Biochemist: The target is a DUF4258 domain-containing protein from Oceanospirillales, and the binder is an 87-residue minibinder.

Target sequence: MAIELPKFKAHEVRAEIKRIADSSTHFVEFLDHALDRMEQRGVTTRQVLRVLRDGDQEGNAEWCTDKERGWRCRLSRITAGEKITVIAKLVERKNSTCLVVTTWEG

Starting design: NEVFTEEEVRGILNLPDEEASRAIHRFIRYSVRLLREHGVEASEPFKEFVEAVKESEEAENKRILREFMEKHGEEFMRVLRELRRRQ

Computed backbone of the complex, before any changes:
Amino acid sequence: MAIELPKFKAHEVRAEIKRIADSSTHFVEFLDHALDRMEQRGVTTRQVLRVLRDGDQEGNAEWCTDKERGWRCRLSRITAGEKITVIAKLVERKNSTCLVVTTWEG
Amino acid sequence: NEVFTEEEVRGILNLPDEEASRAIHRFIRYSVRLLREHGVEASEPFKEFVEAVKESEEAENKRILREFMEKHGEEFMRVLRELRRRQ
Repeated sequence: MAIELPKFKAHEVRAEIKRIADSSTHFVEFLDHALDRMEQRGVTTRQVLRVLRDGDQEGNAEWCTDKERGWRCRLSRITAGEKITVIAKLVERKNSTCLVVTTWEG
Repeated sequence: NEVFTEEEVRGILNLPDEEASRAIHRFIRYSVRLLREHGVEASEPFKEFVEAVKESEEAENKRILREFMEKHGEEFMRVLRELRRRQ
């Protein structure tokens, strides 16, 4: 079975997000809501990539089945006194893909 | 709108920077999804283009798109047109 089991365990999610952001950046997909929030808040894709690569995980990755199944992960990084937080979702498609769901400062 | 013709892609260059950046990201998303659906590996020029867009400031996105389209645009868009015909 069960194809309904996740490919990655919760503790593996952080490393896979980093790998995608480092080596397969075309599989980092910014959802429209995230792009809107980035524009509203002055957060750049460069800043988001830095969080995906080097940010700290807050709490545990959570397996979510709503919409597209995947691991929801909260990451943050402080740069120049500004904390940027990113909600990422690692989804299994033909290639593992990191969705940027939303982001904010603080 | 998830479909981009070559004319529409080149038209992005006429948009204000913030609108252009959003359109460029949608173009990237469309391209990646279409390639994935057909099992076609992204070319190195396309991967480099995507990396450059994501690593740069929004104001630079149009220049990066312009350079990609000048160097690789005809070939890249031909590939996407062929894949879309199969749908």

How do they fit together?

Structural biologist: All structures and binding outcomes here are computed, not measured. The binder's second helix runs past the target's acidic Glu29, Asp32 and Glu39, meeting them with arginines, and ends near target Arg93 and Lys94. Its third helix lies across target His26, Phe30 and Leu49, with glutamates reaching target Arg46 and Arg53. Each variant is built on and compared with the best design so far, the template.

Biochemist: What does K54T do?

Structural biologist: It is expected to reduce affinity. Binder Lys54, in the third helix, rests against target Thr25 and Phe30 and hydrogen-bonds to the backbone of Thr25 and Val28. Threonine probably lacks the reach, though this variant cannot be placed reliably on the target.

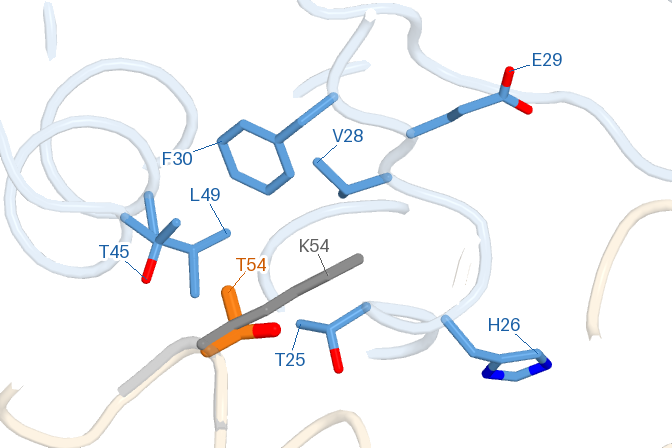
K54T near target Thr25, Val28 and Phe30, with the old side chain gray, the new one orange and target residues blue. Only one of the repeated predictions is pictured each time, with dashes for its possible hydrogen bonds; some don't hold up in repeat predictions, and the text doesn't count them.

Biochemist: And H38F?

Structural biologist: Affinity is expected to fall. Binder His38, in the second helix, has no consistent target contact, and the variant's binding mode is uncertain, so contacts don't explain the loss.

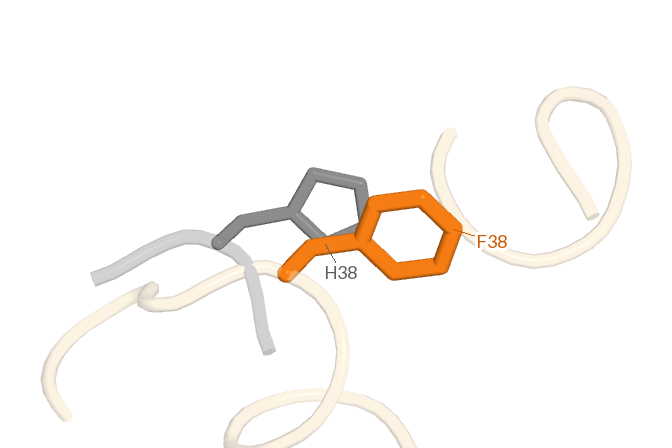
H38F, with no target residue close enough to draw.

Biochemist: What about K47V, E55W and E57Q together?

Structural biologist: Predicted affinity is about the same, so the template stays. Binder Val47 sits against target His26 as lysine does. Trp55 trades a salt bridge with target Arg53 for broader packing along that helix, while Gln57 loses the bridge to target Arg46. Gains and losses may cancel.

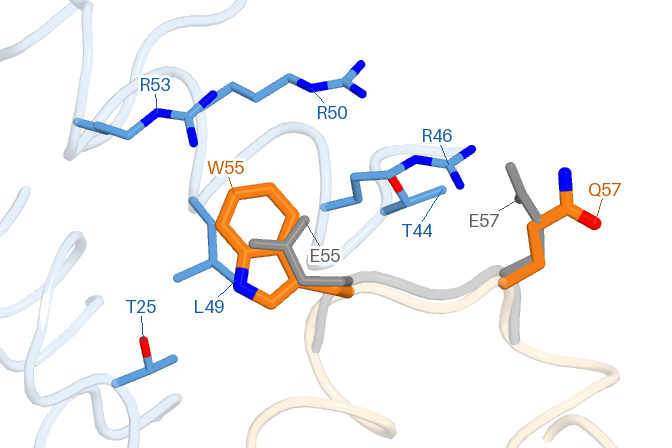
E55W and E57Q beside target Arg46, Leu49, Arg50 and Arg53.

Biochemist: How does V32S fare?

Structural biologist: It is expected to reduce affinity. Binder Val32, in the second helix, nestles against target His26 and Phe27. The variant has no dependable placement, and small, polar serine probably suits those rings poorly.

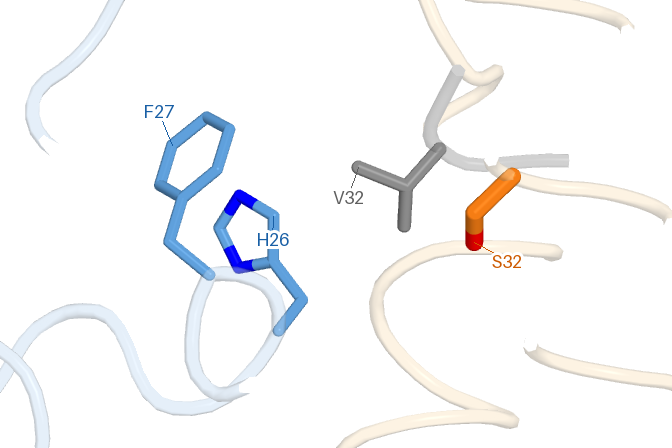
V32S beside target His26 and Phe27.

Biochemist: And R22Y, R29H and K54D?

Structural biologist: Weaker binding is predicted, with no clear bound arrangement. The substitutions remove arginines that pair with target Glu39 and Asp32, plus the lysine that reaches the target's backbone. Their effects cannot be separated here.

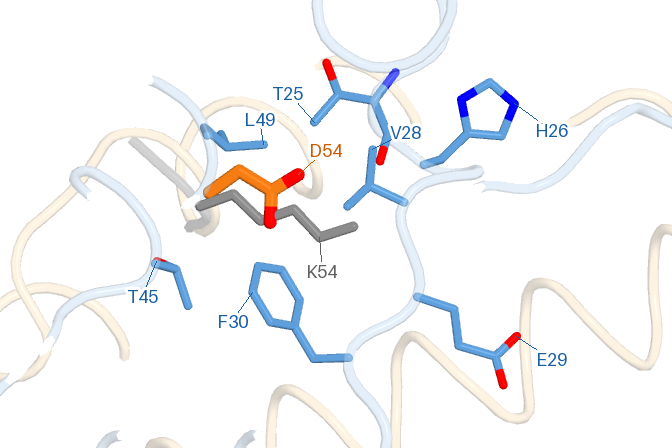
K54D laid onto the template's pose, near target Thr25, Val28 and Phe30.

Biochemist: What of R26Y, R33P and A42N?

Structural biologist: That set is expected to reduce affinity, and its contacts are uncertain. In the template, binder Arg26 and Arg33 pair with target Asp32 and Glu29, while Ala42, in a binder loop, only grazes target His26. Losing the salt bridges may hurt, and proline could distort the second helix.

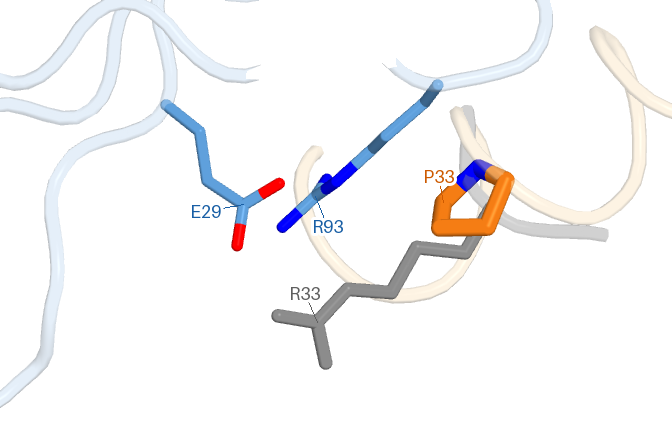
R33P laid onto the template's pose, near target Glu29 and Arg93.

Biochemist: How about E18P, R29V and E55D?

Structural biologist: Expected affinity drops, and the complex is poorly defined. Replacing binder Glu18 removes a like charge near target Glu39, but Val29 cannot form a salt bridge with target Asp32, and the shorter Asp55 may miss target Arg53. Any of the three could contribute.

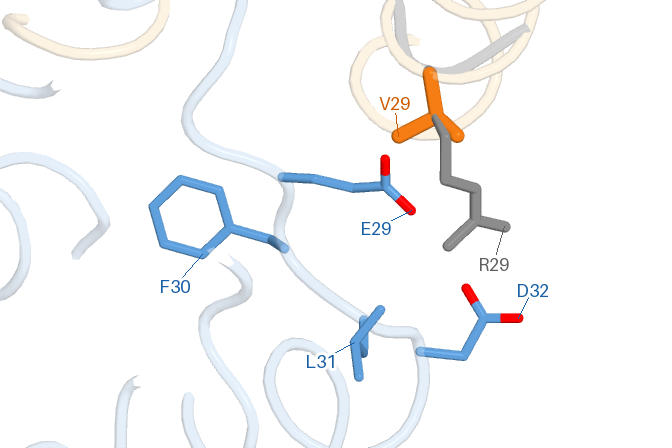
R29V laid onto the template's pose, near target Glu29, Phe30 and Asp32.

Biochemist: What happens with K47I?

Structural biologist: It is expected to leave affinity essentially unchanged, and is not kept. In the binder's third helix, isoleucine and lysine both lean on target His26, suggesting that the charge is dispensable.

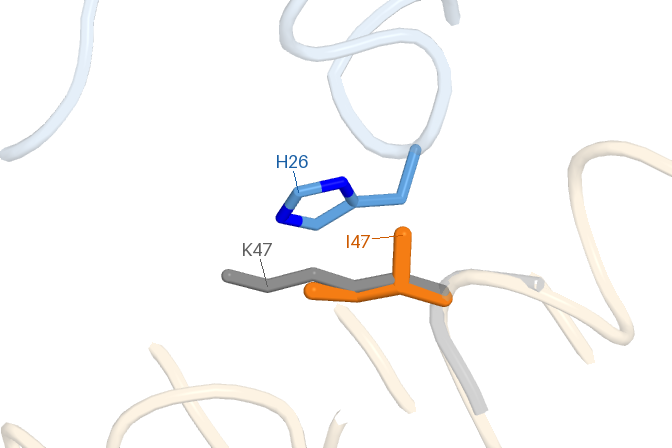
K47I beside target His26.

Biochemist: And K47T?

Structural biologist: Here affinity is expected to decline, and the binder's placement becomes unclear. Lysine, isoleucine and valine all offer target His26 a hydrocarbon surface. Threonine resembles valine in shape, so its hydroxyl may be the difficulty.

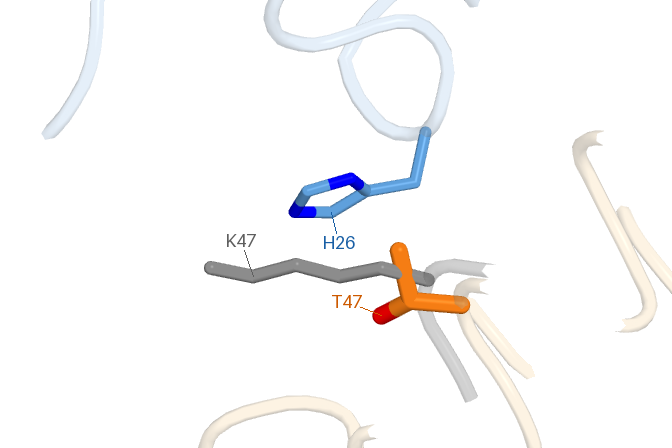
K47T beside target His26.

Biochemist: What does E58P do?

Structural biologist: It is expected to enhance affinity greatly, and this variant becomes the template. Binder Glu58 has no regular partner on the target, and Pro58 only brushes target Thr44, so contacts explain little. Proline restricts backbone motion and may steady the start of the binder's fourth helix.

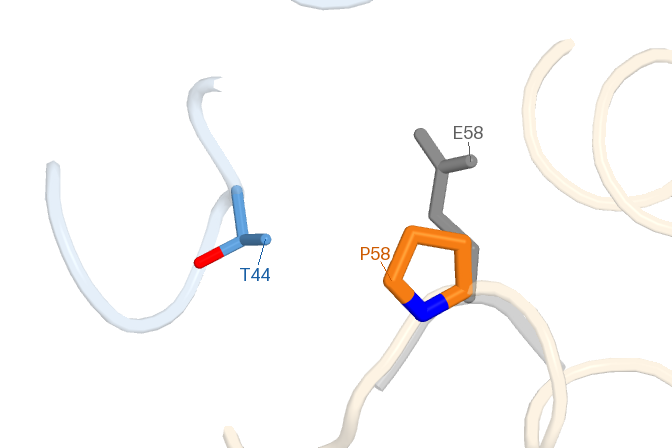
E58P near target Thr44.

Biochemist: With Pro58 in place, what about R36I?

Structural biologist: A large gain in affinity is predicted, and Ile36 joins the template. Binder Arg36, late in the second helix, holds a positive charge close to target Arg93. Isoleucine keeps the packing against target Arg93 and Lys94 and adds Phe27 and Asn95. Less repulsion and a better nonpolar fit plausibly outweigh binder Lys54's lost packing against target Thr25.

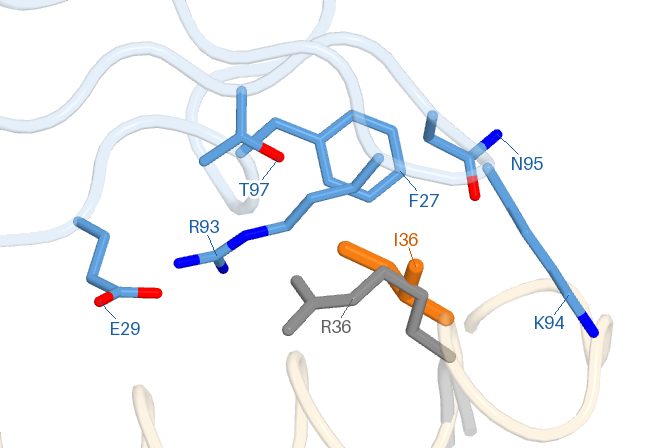
R36I among target Phe27, Arg93, Lys94 and Asn95.

Biochemist: And G39S, K54A and E57D?

Structural biologist: Together they are expected to reduce affinity. In the binder's loops, Ser39 gains a hydrogen bond to target Lys94, and Asp57 keeps the bridge to target Arg46. Binder Ala54 retains its backbone bonds but loses lysine's contacts with target Thr25, Val28 and Phe30. That loss may outweigh contacts gained elsewhere, though it is not isolated.

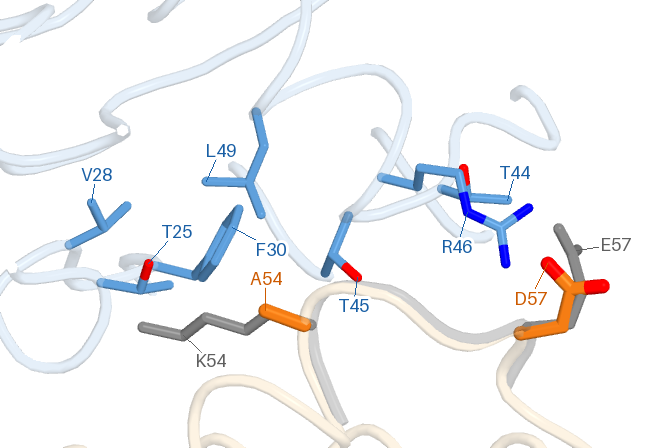
K54A and E57D near target Thr25, Val28, Phe30 and Arg46.

Biochemist: What about R29H alone?

Structural biologist: Predicted affinity falls sharply. Binder His29 still touches target Glu29 and hydrogen-bonds to the backbone of Phe30, but the salt bridge to target Asp32 disappears. Histidine is shorter and mostly neutral, so this acidic patch appears to need arginine's reach and charge.

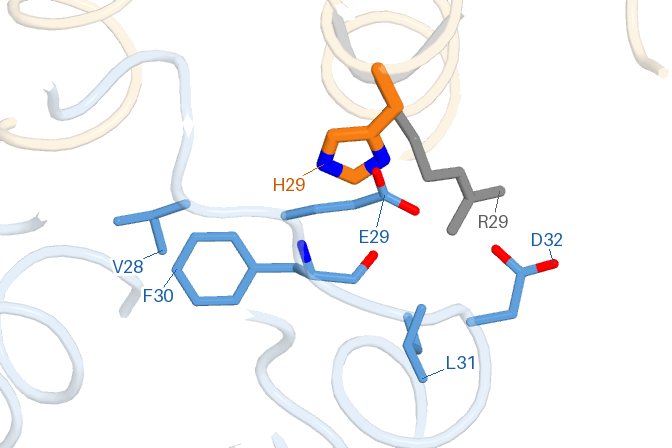
R29H beside target Glu29, Phe30 and Asp32.

Biochemist: How does I36W compare?

Structural biologist: It is expected to reduce affinity substantially. Tryptophan stays against target Arg93 and Lys94 but loses Phe27 and Asn95. Being hydrophobic seems insufficient, since the bulky ring probably cannot settle where isoleucine does.

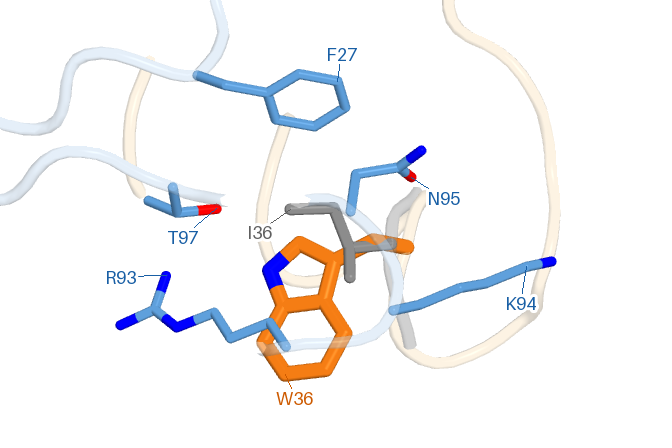
I36W among target Phe27, Arg93, Lys94 and Asn95.

Biochemist: And H38F, K54F and E55Y together?

Structural biologist: They are expected to enhance affinity, and all three enter the template. Binder Phe54 gives up lysine's side-chain hydrogen bonds and lies against target Thr25, Phe30 and Leu49, a largely nonpolar surface suited to a ring. Binder Tyr55 replaces the salt bridge to target Arg53 with a hydrogen bond and rests on target Arg46 and Leu49. Elsewhere, binder Arg22 gains bonds to target Leu35 and Asp36. Binder Phe38, unfavorable alone in the starting design, makes no lasting target contact. No single substitution can take the credit.

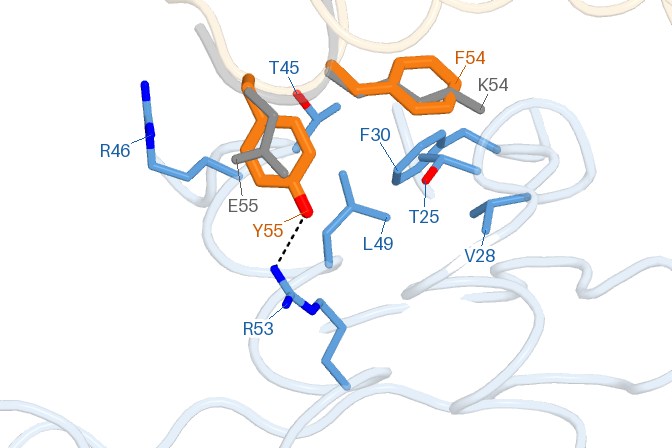
K54F and E55Y near target Thr25, Phe30, Arg46, Leu49 and Arg53.

Biochemist: What does Y55Q do from there?

Structural biologist: Little change in affinity is expected, and Tyr55 stays. Glutamine only skims target Arg46, Leu49 and Arg53, and binder Arg22 and Arg29 lose hydrogen bonds to the target's backbone. A new salt bridge from binder Glu51 to target Arg53 may compensate, but the tyrosine does not seem essential.

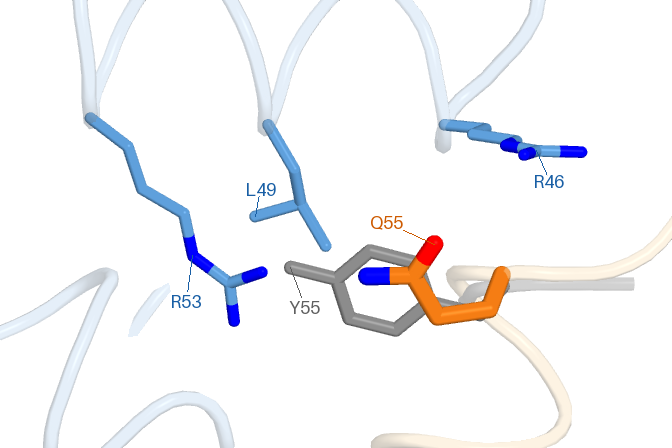
Y55Q beside target Arg46, Leu49 and Arg53.

Biochemist: And F54Y?

Structural biologist: Predicted affinity holds roughly level, so the template keeps Phe54. Tyrosine preserves the ring's packing and adds a hydrogen bond to the backbone of target Val28. Perhaps offsetting that, binder His25 loses its contact with target Thr45, and binder Arg26 its bridge to target Asp32.

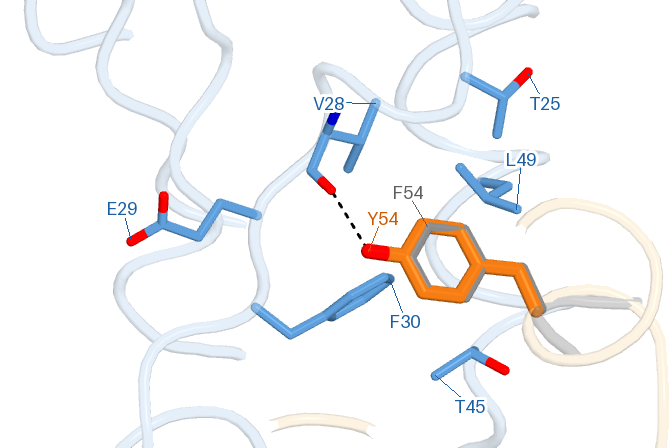
F54Y among target Thr25, Val28, Phe30 and Leu49.

Biochemist: What about R22F?

Structural biologist: Comparable affinity is expected, and Arg22 remains. This binder arginine forms salt bridges with target Asp36 and Glu39 and bonds to the backbone of Leu35. Phenylalanine packs against the same residues, apparently an even trade.

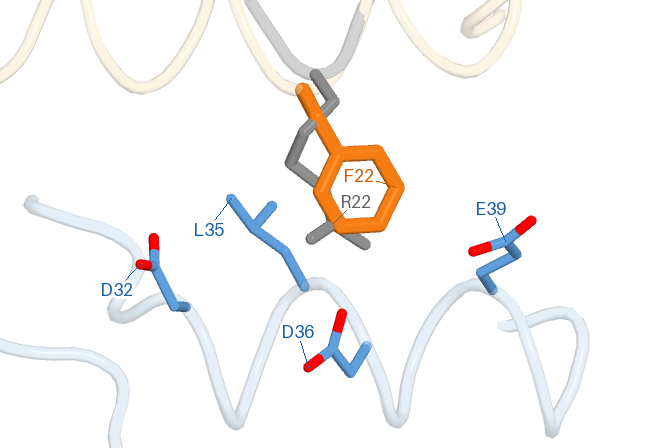
R22F beside target Leu35, Asp36 and Glu39.

Biochemist: And V53T?

Structural biologist: It is expected to make little difference to affinity, and the template is unchanged. Either side chain, in the binder's third helix, makes only glancing contact with target Thr45, which may explain the tolerance.

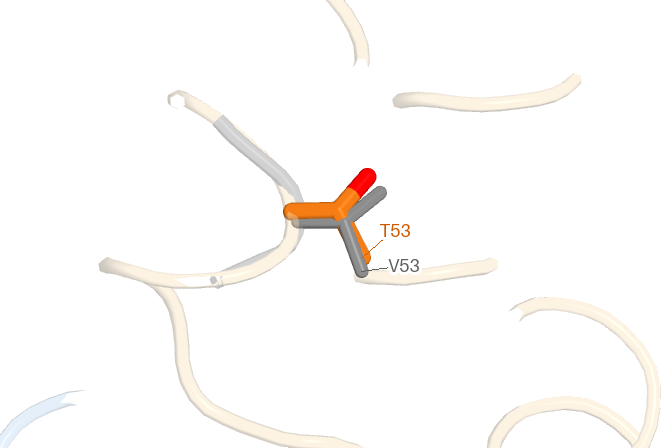
V53T, with no target residue close enough to draw.

Biochemist: Which design comes out best overall?

Structural biologist: The one carrying R36I, H38F, K54F, E55Y and E58P. Its interface is modelled with confidence, and its expected affinity is far above that of the starting design.

Final design: NEVFTEEEVRGILNLPDEEASRAIHRFIRYSVRLLIEFGVEASEPFKEFVEAVFYSEPAENKRILREFMEKHGEEFMRVLRELRRRQ

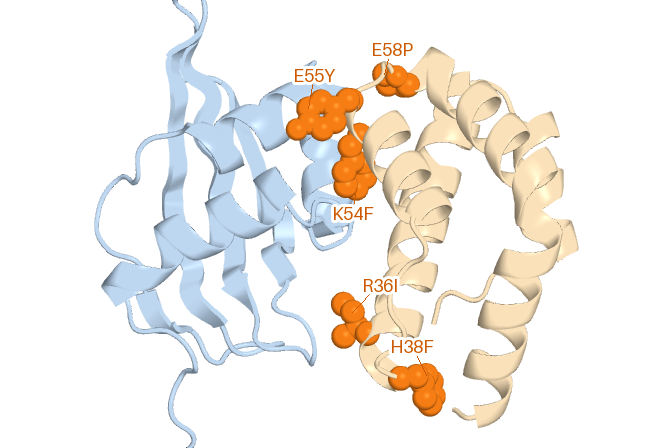
The whole final complex, with the target pale blue, the binder pale orange and side chains that differ from the start as orange spheres.

Biochemist: So what does this target want from a binder?

Structural biologist: Along the binder's second helix, the predictions favor arginine at 29 for target Asp32, a nonpolar side chain such as valine at 32 for target His26 and Phe27, and compact, branched isoleucine at 36 between target Phe27 and the Arg93 loop. In the third helix, they favor a hydrocarbon surface at 47 against target His26, and a side chain at 54 large enough to reach target Phe30, with phenylalanine and tyrosine doing about equally well. Proline at binder position 58 is strongly favored, possibly for backbone shape, while 22, 53 and 55 allow some variation.

They argue against histidine at binder position 29, serine at 32, arginine or tryptophan at 36, and threonine at 47 or 54. Other short side chains at 54, and proline within the second helix, also look unfavorable, though that evidence comes only from combined substitutions.